# Minibinder mutations against a surface-adhesin protein E-like domain

The binder covered a stretch of beta sheet on the target, together with neighboring loops and the start of a helix, where hydrophobic side chains lay among polar and charged ones. The target was a surface-adhesin protein E-like domain-containing protein from Flavobacteriales.

Target sequence: MKKLFLIMFFFMTTFSFSQSNDNFTYLCTVSDNKESEYYFYIEKVNYNSKEVWIKKIEPEKTVKNKKGKYIKTGGKEILQFMSINCSEYEFDVKQTISYDRNGNVIKNDTSQNYGNKVVPGSVMAGIFEGVCSE

Starting binder sequence: MKPRDRYILAAMAAAAGGEDMSQAEYRRVQAALLDALRDPDLPEELRRRFFSFYFNLELKYRPLNQ

Predicted complex (target, then binder):
């Protein structure tokens, strides 16, 4: 009897643990000057818009500085929360969050940026293709 | 205020007015933003505004590919 309840508590905690990390869909890797991976997660679908998290990951790299010492760079994660209007081809950025390589929040900015048009061939154009095809 | 910071603020004002950037202009503004955000003497008010602008511009203007 009581051992069955302990097993149920254990399973409930594991379910909570997995929800935070696996909702993102890979979109692309852009490798001009600094390699970046982009992911998206559609949090909510409204009548005229979708509320979407965009994740950008800069992979951690070991590089040699000017003094000949090996240091770690990158390993940062950027999240941007936005409203995407698929019919008007416009988006609003509502929040930008950055994390260091250890997962600590460096900055959380809720300043809003509205009325952005999508530029053809941009990262955001790719995001629209992925988000608005669903 | 440094000429770099005035340049960035002018770009922000133009963007708020709905003006588009060329790819050459985007690269210049992003280089200035990176330099400003690495400056320990940048006022915190400007640092916050420049931080968000940097990533918003990147979404809007960074070429998807390749």
């Amino acid at each position: 009897m009581k051992k069955l309840f302990l097993i149920m508590f254990f399973f409930m905690t594991t379910f909570s643990f997995s929800q935070s990390n696996d909702n993102f869909t890979y979109l692309c890797t852009v490798s001009d000057n600094k390699e970046s991976e982009y992911y998206f997660y559609i949090e909510k679908v409204n009548y005229n818009s979708k509320e979407v998290w965009i994740k950008k990951i800069e992979p951690e790299k070991t590089v040699k500085n000017k003094k000949g010492k090996y240091i770690k760079t990158g390993g940062k994660e950027i999240l941007q929360f936005m409203s995407i209007n698929c019919s008007e081809y416009e988006f609003d950025v509502k929040q930008t969050i950055s994390y260091d390589r250890n997962g600590n929040v460096i900055k959380n900015d809720t300043s809003q940026n509205y009325g952005n048009k999508v530029v053809p061939g941009s990262v955001m154009a790719g995001i629209f293709e992925g988000v608005c095809s669903e | 205020m440094k000429p770099r910071d005035r340049y960035i603020l002018a770009a922000m004002a133009a963007a708020a007015g709905g003006e588009d950037m060329s790819q050459a202009e985007y690269r210049r503004v992003q280089a200035a933003l990176l330099d400003a955000l690495r400056d320990p003497d940048l006022p915190e008010e400007l640092r916050r505004r420049f931080f968000s602008f940097y990533f918003n511009l990147e979404l809007k203007y960074r070429p998807l590919n390749q």

The 66-residue minibinder met this surface mainly through its third helix and the loop after it. Each step mutated the baseline, meaning the best design up to that point, and was compared with it. All structures and effects on binding were computed rather than measured, and may be mistaken.

## Helix 3 and the loop after it

Step 1 made F55Q in helix 3, where the phenylalanine had rested on target I78 and T96. Once the mutation was introduced, the predicted interaction strengthened, and the variant became the baseline. Glutamine kept both contacts and added a hydrogen bond to target K56, so an amide probably suited this partly polar spot better than a ring. Other contacts shifted too: binder L59 gained target M124, while binder E44 lost its salt bridge to target K107.

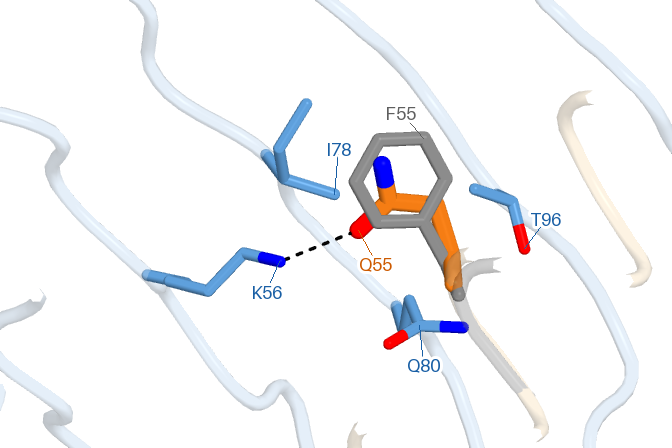
F55Q beside target K56, I78, Q80 and T96, with the old side chain gray, the new one orange and target residues blue. Each close-up shows one of several predicted models, with close polar atoms joined by dashes; only those that persist from model to model count as bonds in the text.

Step 2 made P63Y in the loop, replacing a proline that only grazed target V30, G121, S122 and V123. The variant was predicted to bind far less strongly than the baseline. It could not be placed reliably on the target. Such light contacts hardly explained the loss, but proline's restricted backbone may have held its neighbors in position.

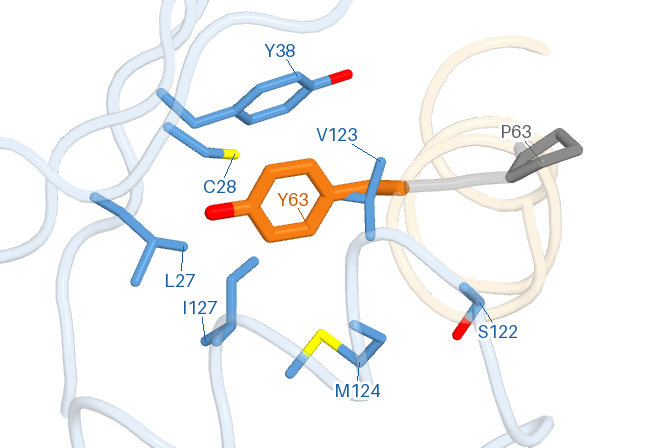
P63Y overlaid on the earlier pose, near target C28, Y38, S122 and V123.

Step 3 combined N56S and R62G. N56 had hydrogen-bonded to target Q80 and touched V93. In the loop, R62 had lain against target V30 and V123, formed a salt bridge with D32, and hydrogen-bonded to S36 and the backbones of K34 and V123. Upon these mutations, the complex was predicted to form far less readily. No dependable binding geometry emerged, and this step alone could not apportion the loss between the two shortened side chains.

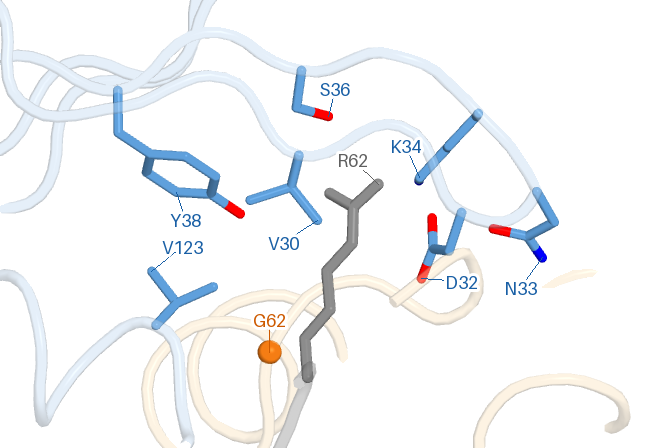
R62G overlaid on the earlier pose, with target V30, D32, K34, S36 and V123.

Step 4 made F51Q in helix 3, where the ring had sat against target I78, S98 and K107. The variant was one to drop, with far worse predicted binding. Its position on the target was uncertain. A flexible, polar side chain probably could not replace the broad ring against the sheet.

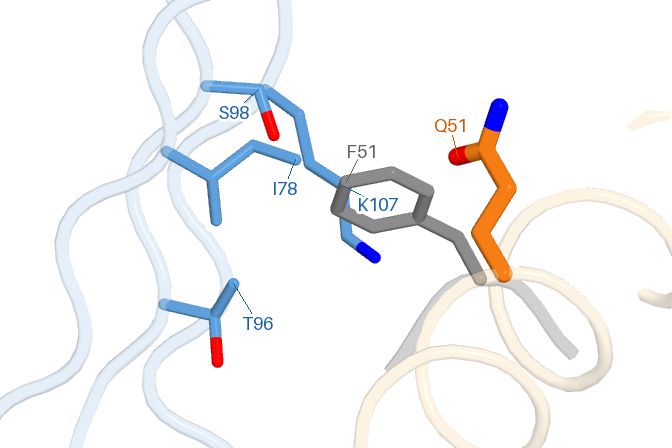
F51Q with target I78, T96, S98 and K107.

Step 5 made L64T in the loop. The leucine had touched target C28 and shared a backbone hydrogen bond with target G121. The call was that predicted binding went sharply down. No reliable pose was found. Threonine, shorter and branched close to the backbone, may have given up hydrophobic contact or disturbed the backbone pairing.

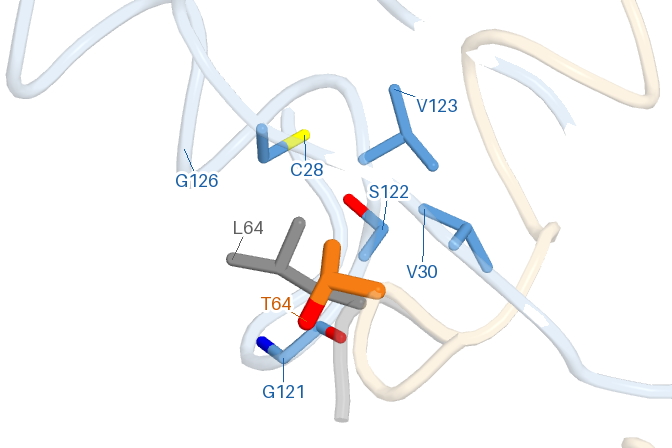
L64T overlaid on the earlier pose, near target C28, G121 and V123.

Step 6 paired F51K with R62Q, replacing the ring on target I78, S98 and K107 and the arginine that reached target D32 and S36. Once both were introduced, the modelled interaction weakened greatly. The binder had no well-defined placement. Lysine may have been repelled by target K107, and glutamine could not form a salt bridge with target D32, but the effects were not separated.

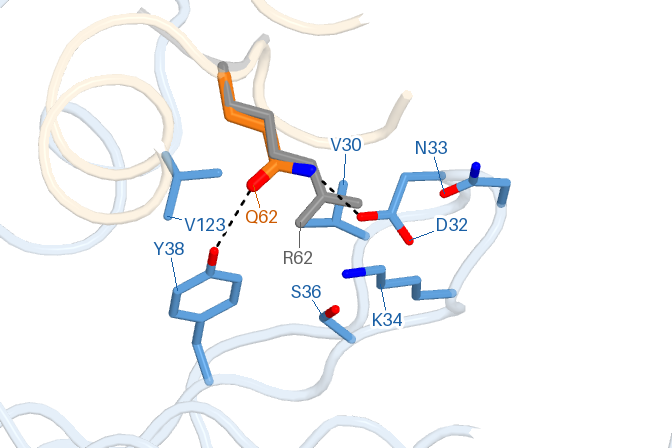
R62Q with target V30, D32, K34, S36 and V123.

Step 7 combined Y54M and L59R in helix 3. Y54 had hydrogen-bonded to target K34, while L59 had nestled against target Q80 and M124 and paired with the latter's backbone. This variant was expected to bind much less strongly than the baseline. Its contacts could not be read with confidence. Losing the tyrosine hydroxyl, pushing a charge against target M124, or both could have been responsible.

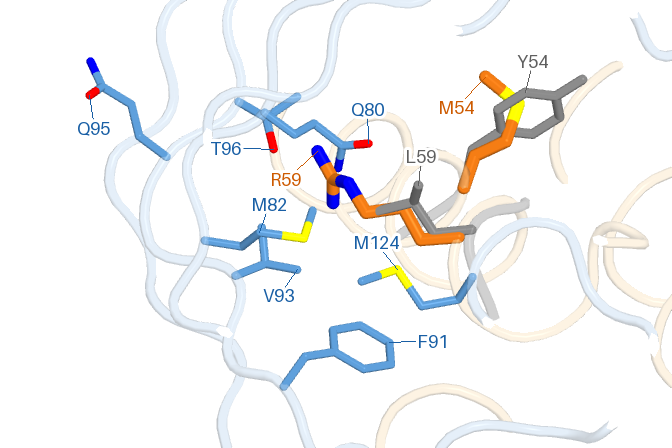
L59R and Y54M overlaid on the earlier pose, with target Q80, M82, F91 and M124.

Step 8 made F51I, exchanging the ring that covered target I78, S98 and K107 for a branched aliphatic group. Upon this mutation, the complex was computed to form much less readily. No convincing pose remained, which suggested that hydrophobicity alone was insufficient and that the ring's size or flatness mattered.

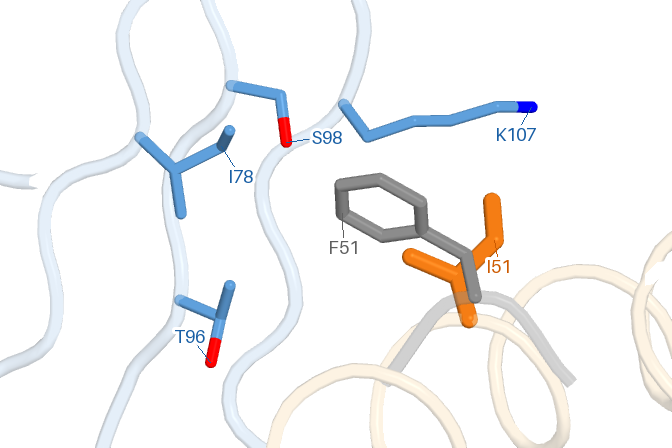
F51I with target I78, T96, S98 and K107.

Step 9 made R62F, at the arginine that lay across target V30 and V123 and bonded to D32, S36 and the K34 backbone. The variant was dropped, as it was predicted to bind far worse. It yielded no trustworthy placement. A ring might have covered the valines, but it offered neither the charge nor the hydrogen-bond donors that this site appeared to need.

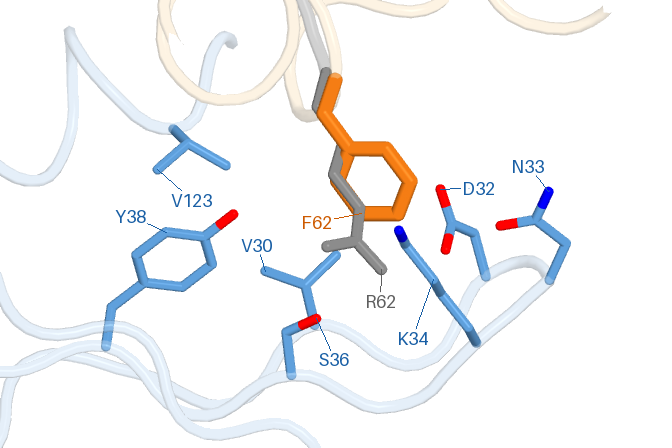
R62F overlaid on the earlier pose, with target V30, D32, S36 and V123.

Step 10 made R62G alone, removing the side chain that spanned target V30, V123, D32 and S36. Here the call was a steep fall in predicted binding. The pose was again unresolved, plausibly because glycine removed the side-chain contacts and loosened the loop. R62G was thus enough to produce a loss like that in step 3, leaving the effect of N56S unknown.

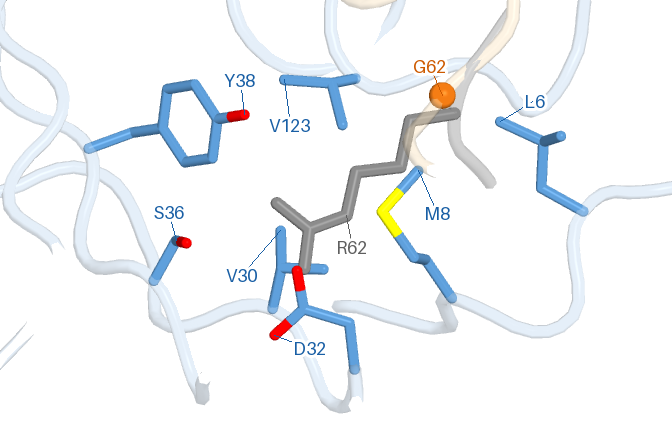
R62G with target V30, D32, S36, Y38 and V123.

## Charged and polar positions around the interface

Step 11 made R47D in helix 3, where the arginine had only brushed target K107. With this mutation in place, the computed interaction strengthened, and R47D joined F55Q in the baseline. The aspartate formed a salt bridge with target K107, and binder F51 picked up contact with target T96. Turning a like-charged pair into an attractive one was the likely reason.

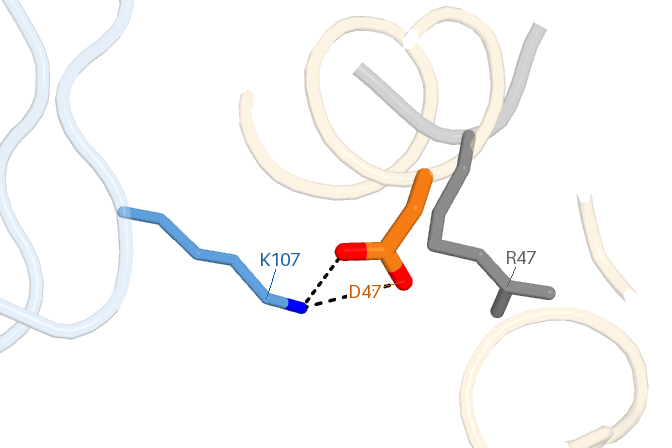
R47D beside target K107.

Step 12 made R62N, putting a small amide where arginine had paired with target D32, hydrogen-bonded to S36 and covered V30 and V123. The variant was predicted to bind far more weakly than the baseline. No clear binding mode emerged. Asparagine could donate hydrogen bonds but lacked arginine's reach and positive charge, a combination missing from every replacement tried here.

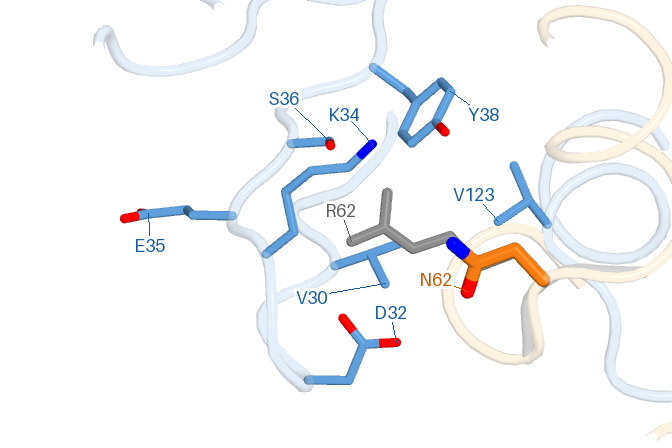
R62N overlaid on the earlier pose, with target V30, D32, S36 and V123.

Step 13 combined D35Y in helix 2 with Q66R at the C terminus. D35 had made no lasting contact, and Q66 had leaned on target D32. Upon these mutations, the complex was predicted to form about as readily, so the baseline stayed. Neither new residue engaged the target steadily, suggesting that the terminal contact contributed little.

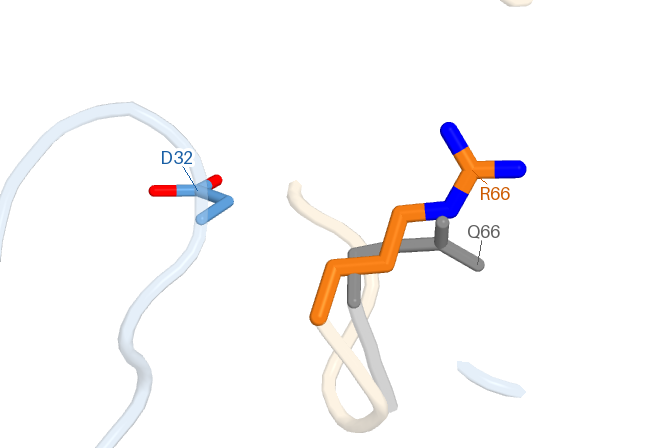
Q66R with target D32.

Step 14 made D35E in helix 2 and D41Q in the following loop, neither position having a persistent target contact. The variant brought no real gain or loss in predicted binding and was not kept. The new side chains also found no stable partners. Binder Y54 and E58 lost their hydrogen bond and salt bridge to target K34, apparently at little cost.

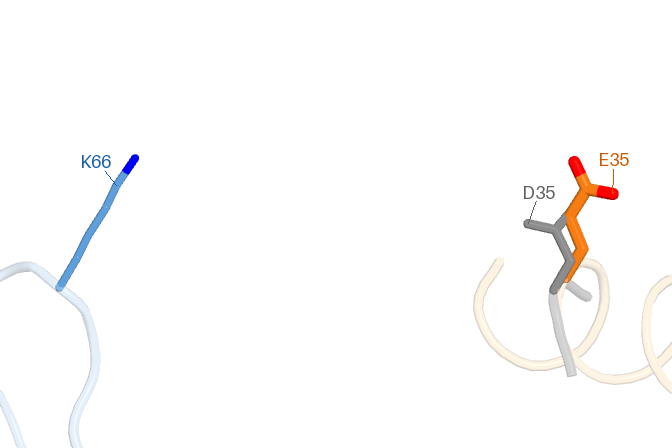
D35E with target K66.

Step 15 made R38H in helix 2. The arginine had been near target K34 in the starting design but had no consistent contact in the baseline. The call was that predicted binding stayed about flat, and the mutation was left out. Histidine likewise held no steady contact, so there was probably little repulsion left to relieve.

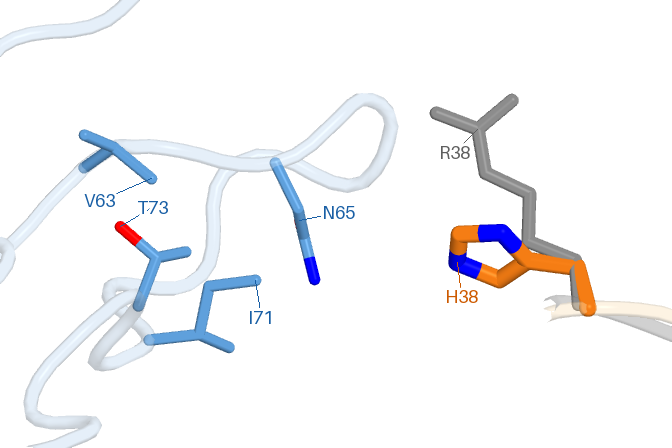
R38H with target V63, N65, I71 and T73.

## The face over the sheet and its flanks

Step 16 made F51L, at a ring that by then touched target I78, T96, S98 and K107. Once leucine was introduced, the predicted interaction weakened greatly. Of those partners, leucine kept only K107. Adjustments elsewhere, including a hydrogen bond from binder E58 to target Y38, did not compensate. As with isoleucine, an aliphatic side chain seemed unable to span the patch.

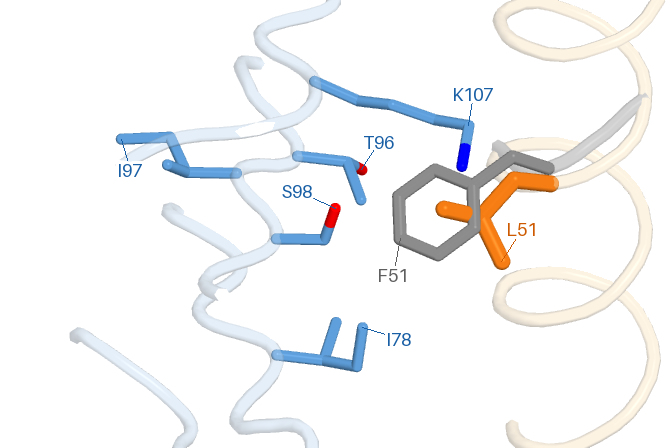
F51L with target I78, T96, S98 and K107.

Step 17 combined L34E in helix 2 with N56F in helix 3. Binder L34 had lacked a regular target partner, while N56 had hydrogen-bonded to target Q80 and touched V93. The variant was predicted to bind more strongly than the baseline, and both mutations were carried forward. Binder E34 formed a salt bridge with target K34, and binder F56 settled against target F91, N113 and N116. Nearby, binder K60 gained contacts with target F91 and N116, and binder L59 reached target M82. Charge pairing, aromatic packing or both may have helped, since neither mutation was tried alone.

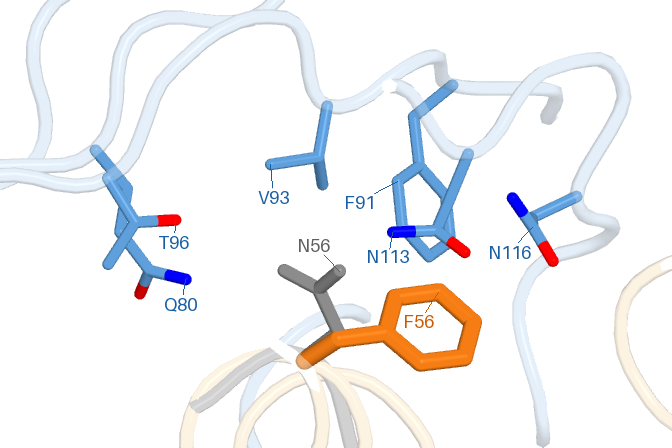
N56F with target Q80, F91, V93, N113 and N116.

Step 18 paired F51V with L64F. F51 had covered target I78, T96, S98 and K107, while L64 had touched target V123 and bonded to the G121 backbone. Upon these mutations, the complex was expected to form far less readily, and neither was kept. Valine merely skimmed target S98, and binder Q55 lost its hydrogen bond to target K56. Binder F64 retained the backbone bond and lay against target C28, V123 and G126. The other results at position 51 made valine the likelier cause, although neither mutation was isolated.

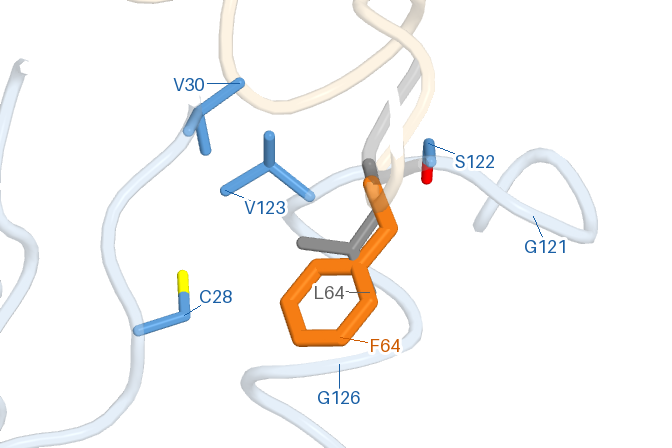
L64F with target C28, G121, V123 and G126.

## The interface as a whole

The best design carried L34E, R47D, F55Q and N56F. It was predicted to bind far better than the starting design, and its interface was modelled with confidence.

Final binder sequence: MKPRDRYILAAMAAAAGGEDMSQAEYRRVQAALEDALRDPDLPEELDRRFFSFYQFLELKYRPLNQ

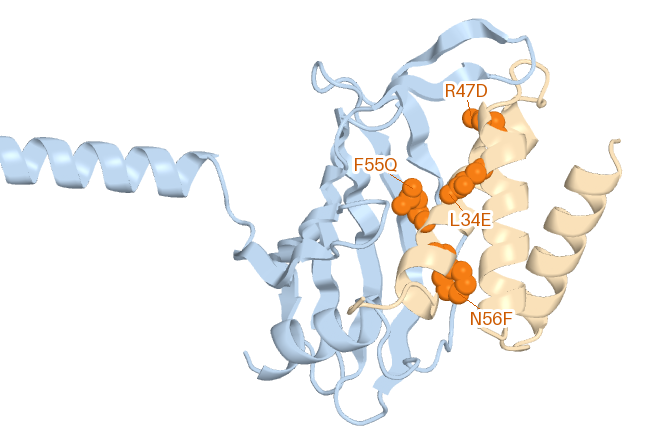
The final complex, with the target pale blue, the binder pale orange and side chains that differ from the start as orange spheres.

The predictions favored a binder anchored by phenylalanine at 51, spread over target I78, T96, S98 and K107, and by arginine at 62, lying across target V30 and V123 to reach D32. They also favored proline at 63 over tyrosine, leucine at 64 over threonine, and keeping Y54 and L59, which were only changed together. Backbone hydrogen bonds from binder 59, 62 and 64 tied this segment to target M124, V123 and G121.

Around those anchors, the predictions preferred glutamine at 55 facing target K56 and an acid at 47 facing target K107. As a pair, they also preferred an acid at 34 facing target K34 and an aromatic ring at 56 beside target F91. The mutations tried at binder 35, 38, 41 and 66 made little difference. The changes most clearly to avoid were aliphatic or polar replacements for the ring at 51 and any loss of the long, positively charged side chain at 62.